The starting design is an 81-residue minibinder that lays two strands against strands of its target, with two helices adding side-chain contacts. The target is the HTH-type transcriptional regulator SinR from Rhodobacterales.

Target sequence: MNASELIGLNIQNLRQSRKWSQERLAAEAGIDRSYVSLIEHGQSSPTAKKLEQIAKALGVSVQALHHERGVNVPISHEQRLEAEPVAKLICPKTGVKMGEVYVWDNGEHQLSVRPEFEERFFPKEGM

Starting binder: SSYNYRIRGNSIENIIKILRIAARAGVQLEFTPAIAKHFKKFSLEQLEELKEKVKTDEGISEENRKKLIEILEEVEKEKKQ

Every structure here, and every verdict that binding rises, falls or holds, is computed rather than measured.

The binder's first strand pairs with the backbone of target H109, L111 and V113, and its second with target K88 and I90. From the first helix, binder I18 and I21 meet a largely hydrophobic patch including target V101, L111 and F121. From the second, binder I35 and H38 rest on target V86 and V103. Each mutant makes its swaps in the running best, initially this design, and is compared with it.

Is binding to the target preserved, improved, or reduced following H38->P?

Result: Preserved, by prediction. The histidine in the second helix leans on target V103, whereas proline meets target L81, and binder K37 gains a salt bridge to target E82. Proline usually strains a helix, so the new contacts may offset a cost. The swap is not kept.

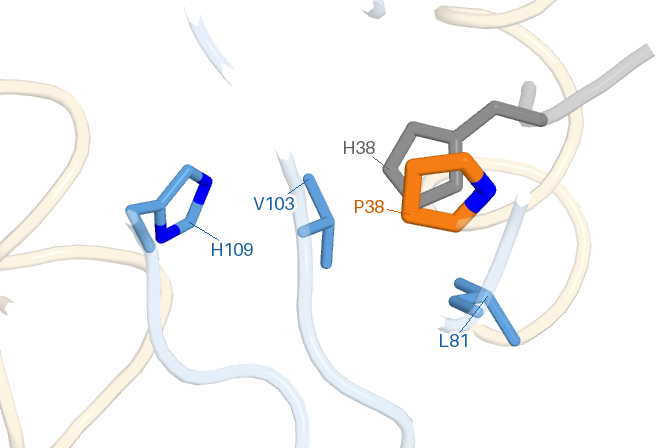
H38->P beside target L81, V103 and H109, with the old side chain gray, the new one orange and target residues blue. The close-ups each come from a single predicted structure, whose polar contacts are dashed; the text goes by what most predictions agree on, which may be fewer bonds.

Thinking about Y3->F/I21->V for the binder: is it worth it?

Result: Not for binding; no change is expected. In the first strand, phenylalanine keeps tyrosine's contacts with target V113, P115 and E118, suggesting the hydroxyl adds little here. The shorter valine retains target F121 but lets go of L111 and F122. The starting design stays.

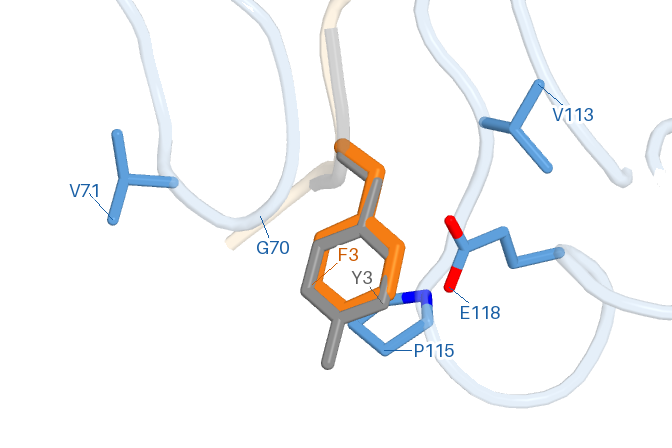
Y3->F near target V113, P115 and E118, with the old binder laid onto the new pose.

What does I21->T/T32->V do to binding?

Result: It is predicted to impair binding. Binder T21 reaches the same hydrophobic residues as isoleucine but brings a hydroxyl among them. In the loop after the second strand, V32 lacks the hydroxyl that hydrogen-bonds to the backbone of target P85 and V86. Either mismatch could be responsible, and both swaps are dropped.

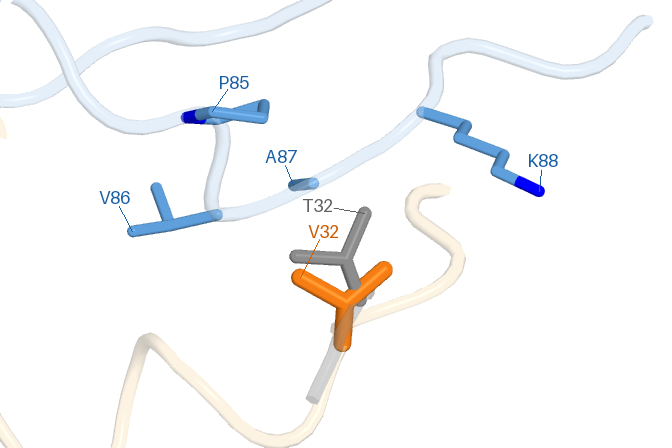
T32->V beside target P85, V86, A87 and K88.

What does Y3->H/Y5->F do to the interaction with the target?

Result: Nothing notable; the modelled interaction holds. Binder position 5 loses its hydrogen bond to target E118 while H3 gains one, so one strand residue may stand in for the other. Both keep their backbone pairing, and neither swap is adopted.

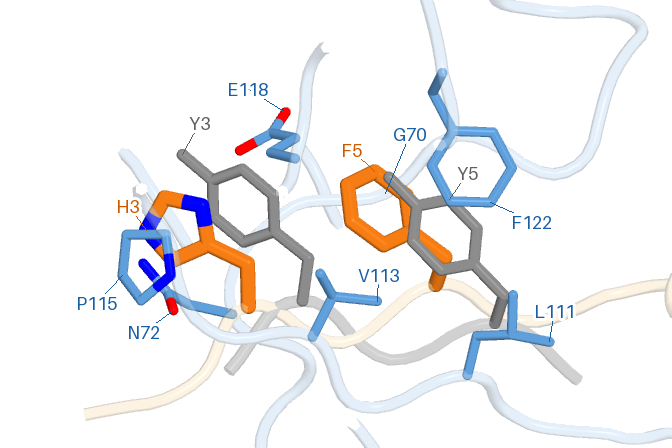
Y3->H/Y5->F among target L111, V113, P115, E118 and F122.

Can I order Y5->K without worrying about losing binding?

Result: Yes, binding is expected to hold steady. Lysine gives up tyrosine's contacts with target V71, N72 and E118, yet still pairs with the backbone of L111 and touches F122. The ring appears dispensable, but with no gain the starting design remains.

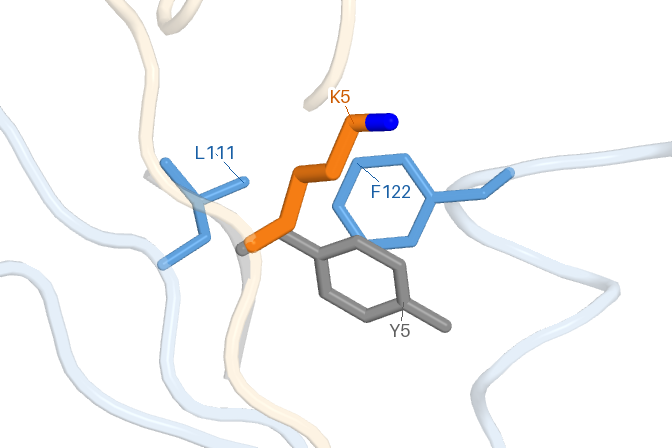
Y5->K beside target L111 and F122, with the old binder overlaid on the new pose.

Is the I35->Q mutant a stronger binder than the running best?

Result: Yes, it is predicted to be stronger. Glutamine in the second helix rests on target V86 just as isoleucine does, while elsewhere binder Y5 gains contact with target R69. A polar side chain might suit this spot if it is partly exposed, but the contacts do not clearly explain the gain. This mutant becomes the running best.

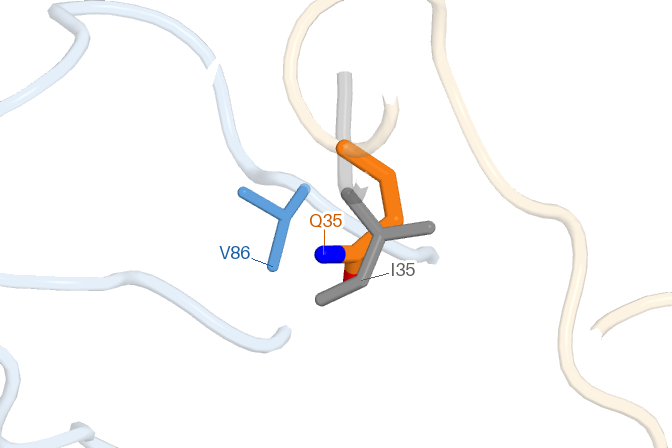
I35->Q next to target V86.

Is binding preserved, improved, or reduced following R6->K/H38->R?

Result: Preserved, as computed. Lysine keeps the positive charge at binder position 6 and its salt bridge to target E108, trading contact with target W104 for Q110. Binder R38 stays against target V103 and adds a hydrogen bond to its backbone. Both seem to fill the old roles, and neither is carried forward.

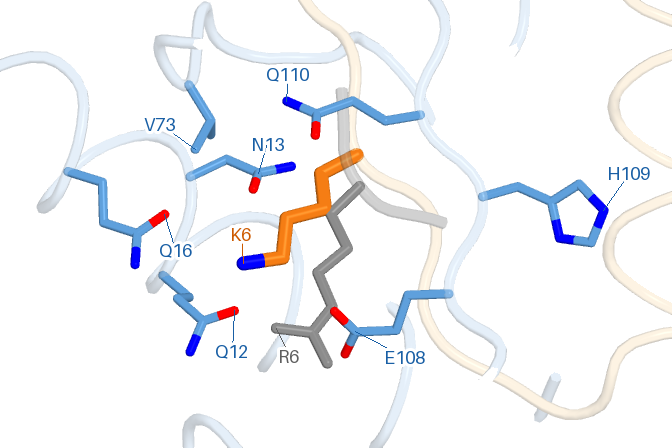
R6->K near target V73, E108 and Q110, with the old binder overlaid on the new pose.

Is Q28->D worth making?

Result: Not for binding; no change is predicted. This second-strand residue holds target I90 through backbone hydrogen bonding, which aspartate supplies as well as glutamine. That probably explains why a shorter, charged side chain is tolerated. The running best stands.

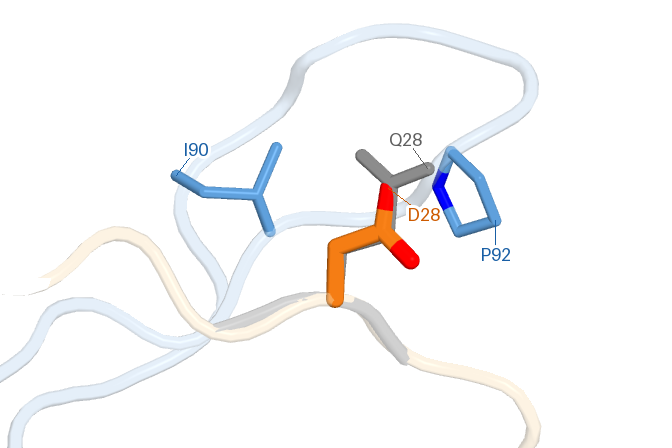
Q28->D beside target I90 and P92, with the old binder laid onto the new pose.

What does S1->N do to binding?

Result: It leaves predicted binding unchanged. The binder's terminal serine only grazes target R114 and P115, whereas asparagine hydrogen-bonds to target N72. Chain ends are often mobile, which may make such a bond worth little. Serine stays.

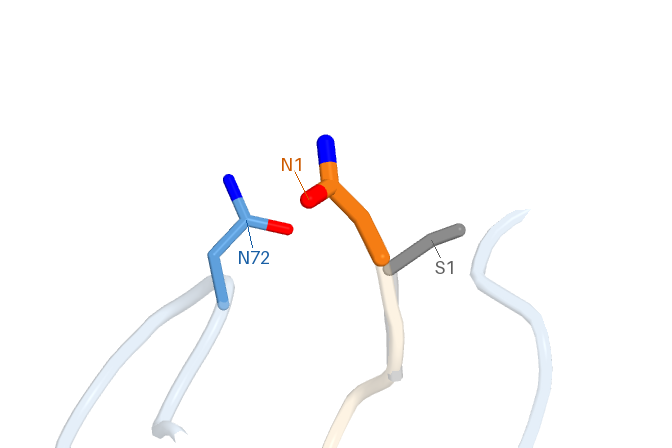
S1->N beside target N72, with the old binder overlaid on the new pose.

How does I21->V/K41->R affect the interaction with the target?

Result: Very little; it is expected to hold. Valine again keeps only target F121 from the patch that isoleucine covers. Binder K41, in the second helix, has no lasting partner, while arginine reaches target L81. A slightly smaller hydrophobic residue seems acceptable at position 21, though neither swap is kept.

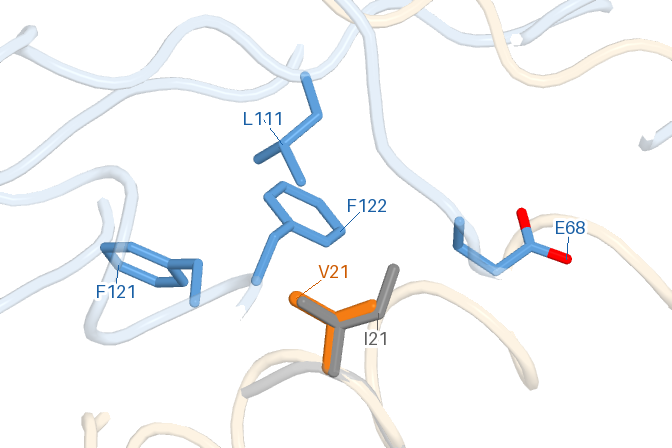
I21->V near target L111, F121 and F122, with the old binder laid onto the new pose.

Can I order S2->N/L7's parent swap I7->L together, as S2->N/I7->L, without losing binding?

Result: Yes, binding is predicted to improve. Where serine merely brushes the target, binder N2 hydrogen-bonds to target S112 and lies against V113 and R114. Leucine keeps isoleucine's backbone pairing and packing with target H109. Binder Y3 also leaves target P115 for R69, N72 and F122, while binder Y5 loses its bond to target E118. Better anchoring at the start of the strand is a plausible cause, though neither swap is tested alone. Both join Q35 in the running best.

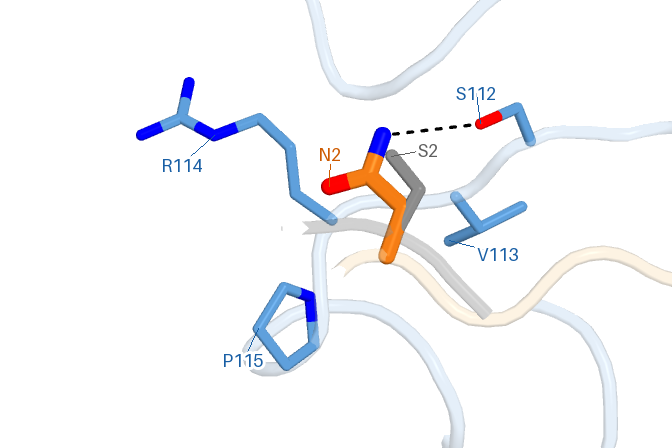
S2->N beside target S112, V113, R114 and P115, with the old binder overlaid on the new pose.

Is the H38->Y mutant a stronger binder than the running best?

Result: No, it is computed to be weaker. Tyrosine touches target V103 as histidine does, but the first strand rearranges: binder Y3 loses its bond to target R69 and contact with F122, and binder N4 unpairs from target V73. The larger ring may unsettle the fit indirectly. Histidine stays.

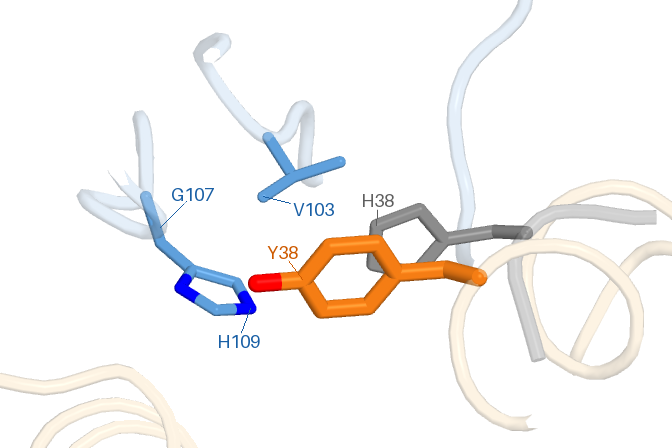
H38->Y beside target V103, G107 and H109.

Is binding preserved, improved, or reduced following Y3->F/H38->Y?

Result: Reduced, by prediction. In the running best, binder Y3 hydrogen-bonds to the backbone of target R69 and G70, which phenylalanine cannot do without a hydroxyl. Binder Y38 still meets target V103. Since H38->Y is unfavorable alone, the cost of losing the hydroxyl is uncertain. The pair is discarded.

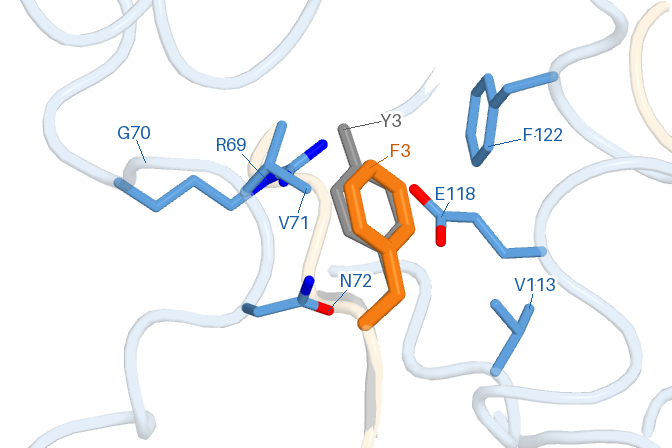
Y3->F among target R69, G70, N72, E118 and F122.

Thinking about Y5->K on the present running best: is it worth it?

Result: Not for binding; no change is expected. Lysine loses tyrosine's contact with target R69 but maintains the pairing with L111 and the contact with F122. Its long carbon chain may replace enough of the ring's surface. The swap is not adopted.

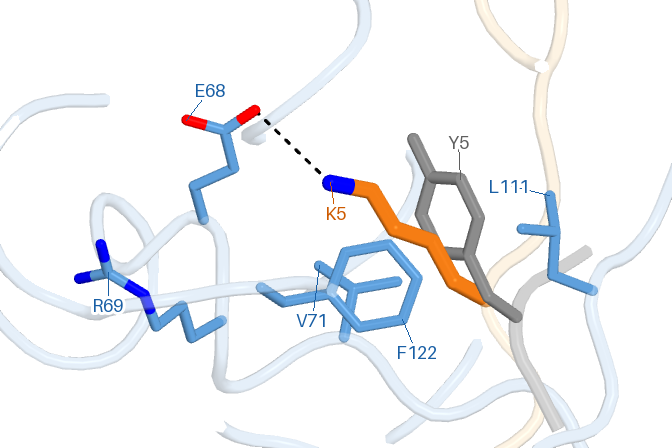
Y5->K near target R69, L111 and F122.

What does F31->V do to binding?

Result: It impairs modelled binding. Phenylalanine in the second strand covers target A87, while valine scarcely reaches A87 or V86. Valine generally suits strands, so the lost bulk is a likelier cause, perhaps along with the accompanying shifts at binder Y3 and N4. Phenylalanine stays.

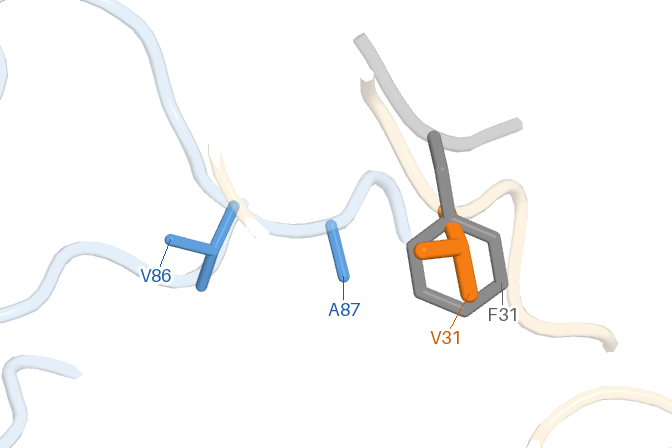
F31->V beside target V86 and A87.

What does Y5->L/I18->V do to the interaction with the target?

Result: It is predicted to loosen it. Binder L5 keeps the same contacts with target L111 and F122 as the tolerated lysine. In the first helix, V18 retains target V101 and H109 but falls short of L111. That points toward the shortening at position 18 without isolating it. Both swaps are dropped.

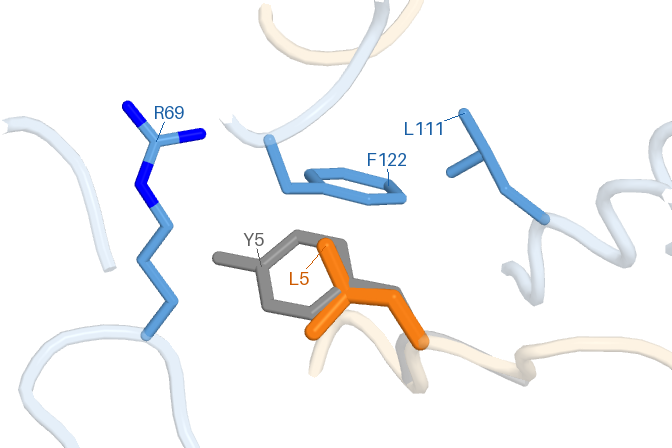
Y5->L near target R69, L111 and F122.

Can I order Q35->A/H38->Y without worrying about losing binding?

Result: No, binding is expected to drop. Alanine still touches target V86, and tyrosine keeps target V103 while adding a hydrogen bond to H109. Yet binder N4 and R6 both lose hold of target V73. The tyrosine could account for the decline, leaving alanine's effect unknown. The running best stands.

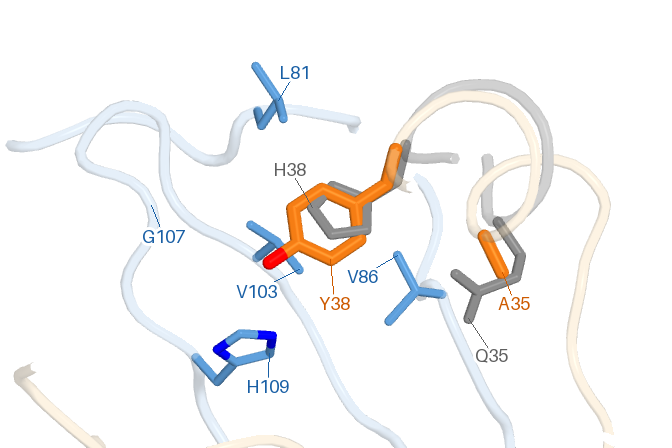
Q35->A/H38->Y among target L81, V86, V103 and H109.

Is the R8->Y/I21->F mutant a stronger binder than the running best?

Result: No, it is predicted to be weaker. From the loop after the first strand, binder R8 forms a salt bridge with target E108, hydrogen-bonds to N13 and lies against L9 and Q16. Uncharged tyrosine only skims E108. Binder F21 meanwhile trades target F121 for F122. The lost arginine network is the more obvious suspect, though the bulkier F21 may contribute. Neither is kept.

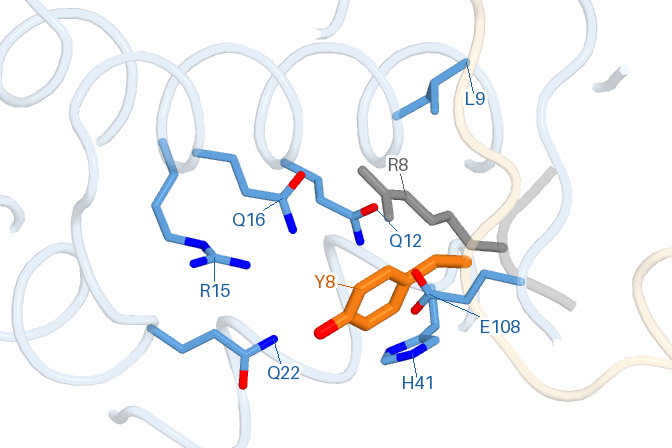
R8->Y near target L9, Q16 and E108.

Is binding preserved, improved, or reduced following L7->K/V27->W?

Result: Greatly reduced, by prediction. Lysine loses leucine's backbone pairing and packing with target H109. In the loop before the second strand, tryptophan keeps valine's partners and adds target C91, M98 and R120, but the whole binder shifts and N2 loses its bond to target S112. A charge in a packed position, an oversized ring, or both may displace it. The mutant is discarded.

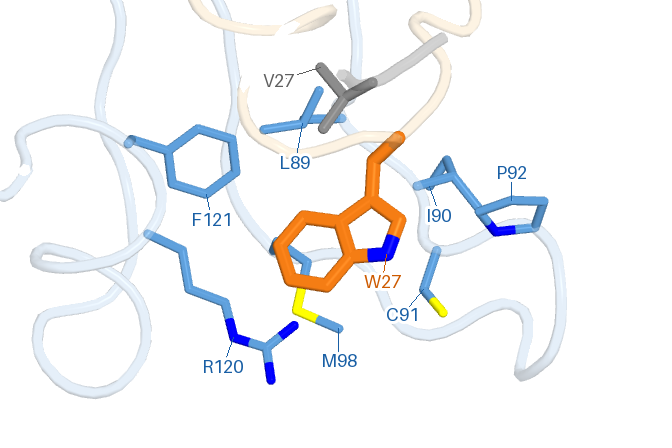
V27->W among target L89, I90, C91, M98, R120 and F121.

The best design overall carries S2->N/I7->L/I35->Q. It is predicted to bind far better than the start, with a confidently modelled interface.

Final binder: SNYNYRLRGNSIENIIKILRIAARAGVQLEFTPAQAKHFKKFSLEQLEELKEKVKTDEGISEENRKKLIEILEEVEKEKKQ

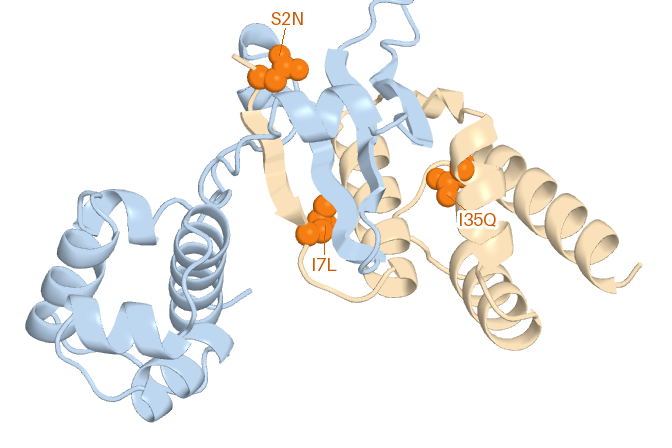
The final complex, with the target pale blue, the binder pale orange and the side chains that differ from the start as orange spheres.

The predictions favor a binder that pairs its backbone with both target strands, along H109 to V113 and V86 to I90. Around the first strand, they favor asparagine at binder position 2 together with leucine at 7. The modelled contacts also support tyrosine at 3, positive charges at 6 and 8 facing target E108, and a threonine hydroxyl at 32. Hydrophobic packing appears best served by isoleucine at 18, isoleucine or valine at 21, a compact residue at 27 and phenylalanine at 31, while glutamine is preferred to isoleucine at 35. Binder positions 1, 5 and 28 allow some variety.

The predictions argue against tyrosine at binder position 38 and valine at 31. Threonine or phenylalanine at 21, valine at 18 or 32, and tyrosine at 8 are suspect, though seen only in paired swaps. Above all, they disfavor lysine at 7 combined with tryptophan at 27.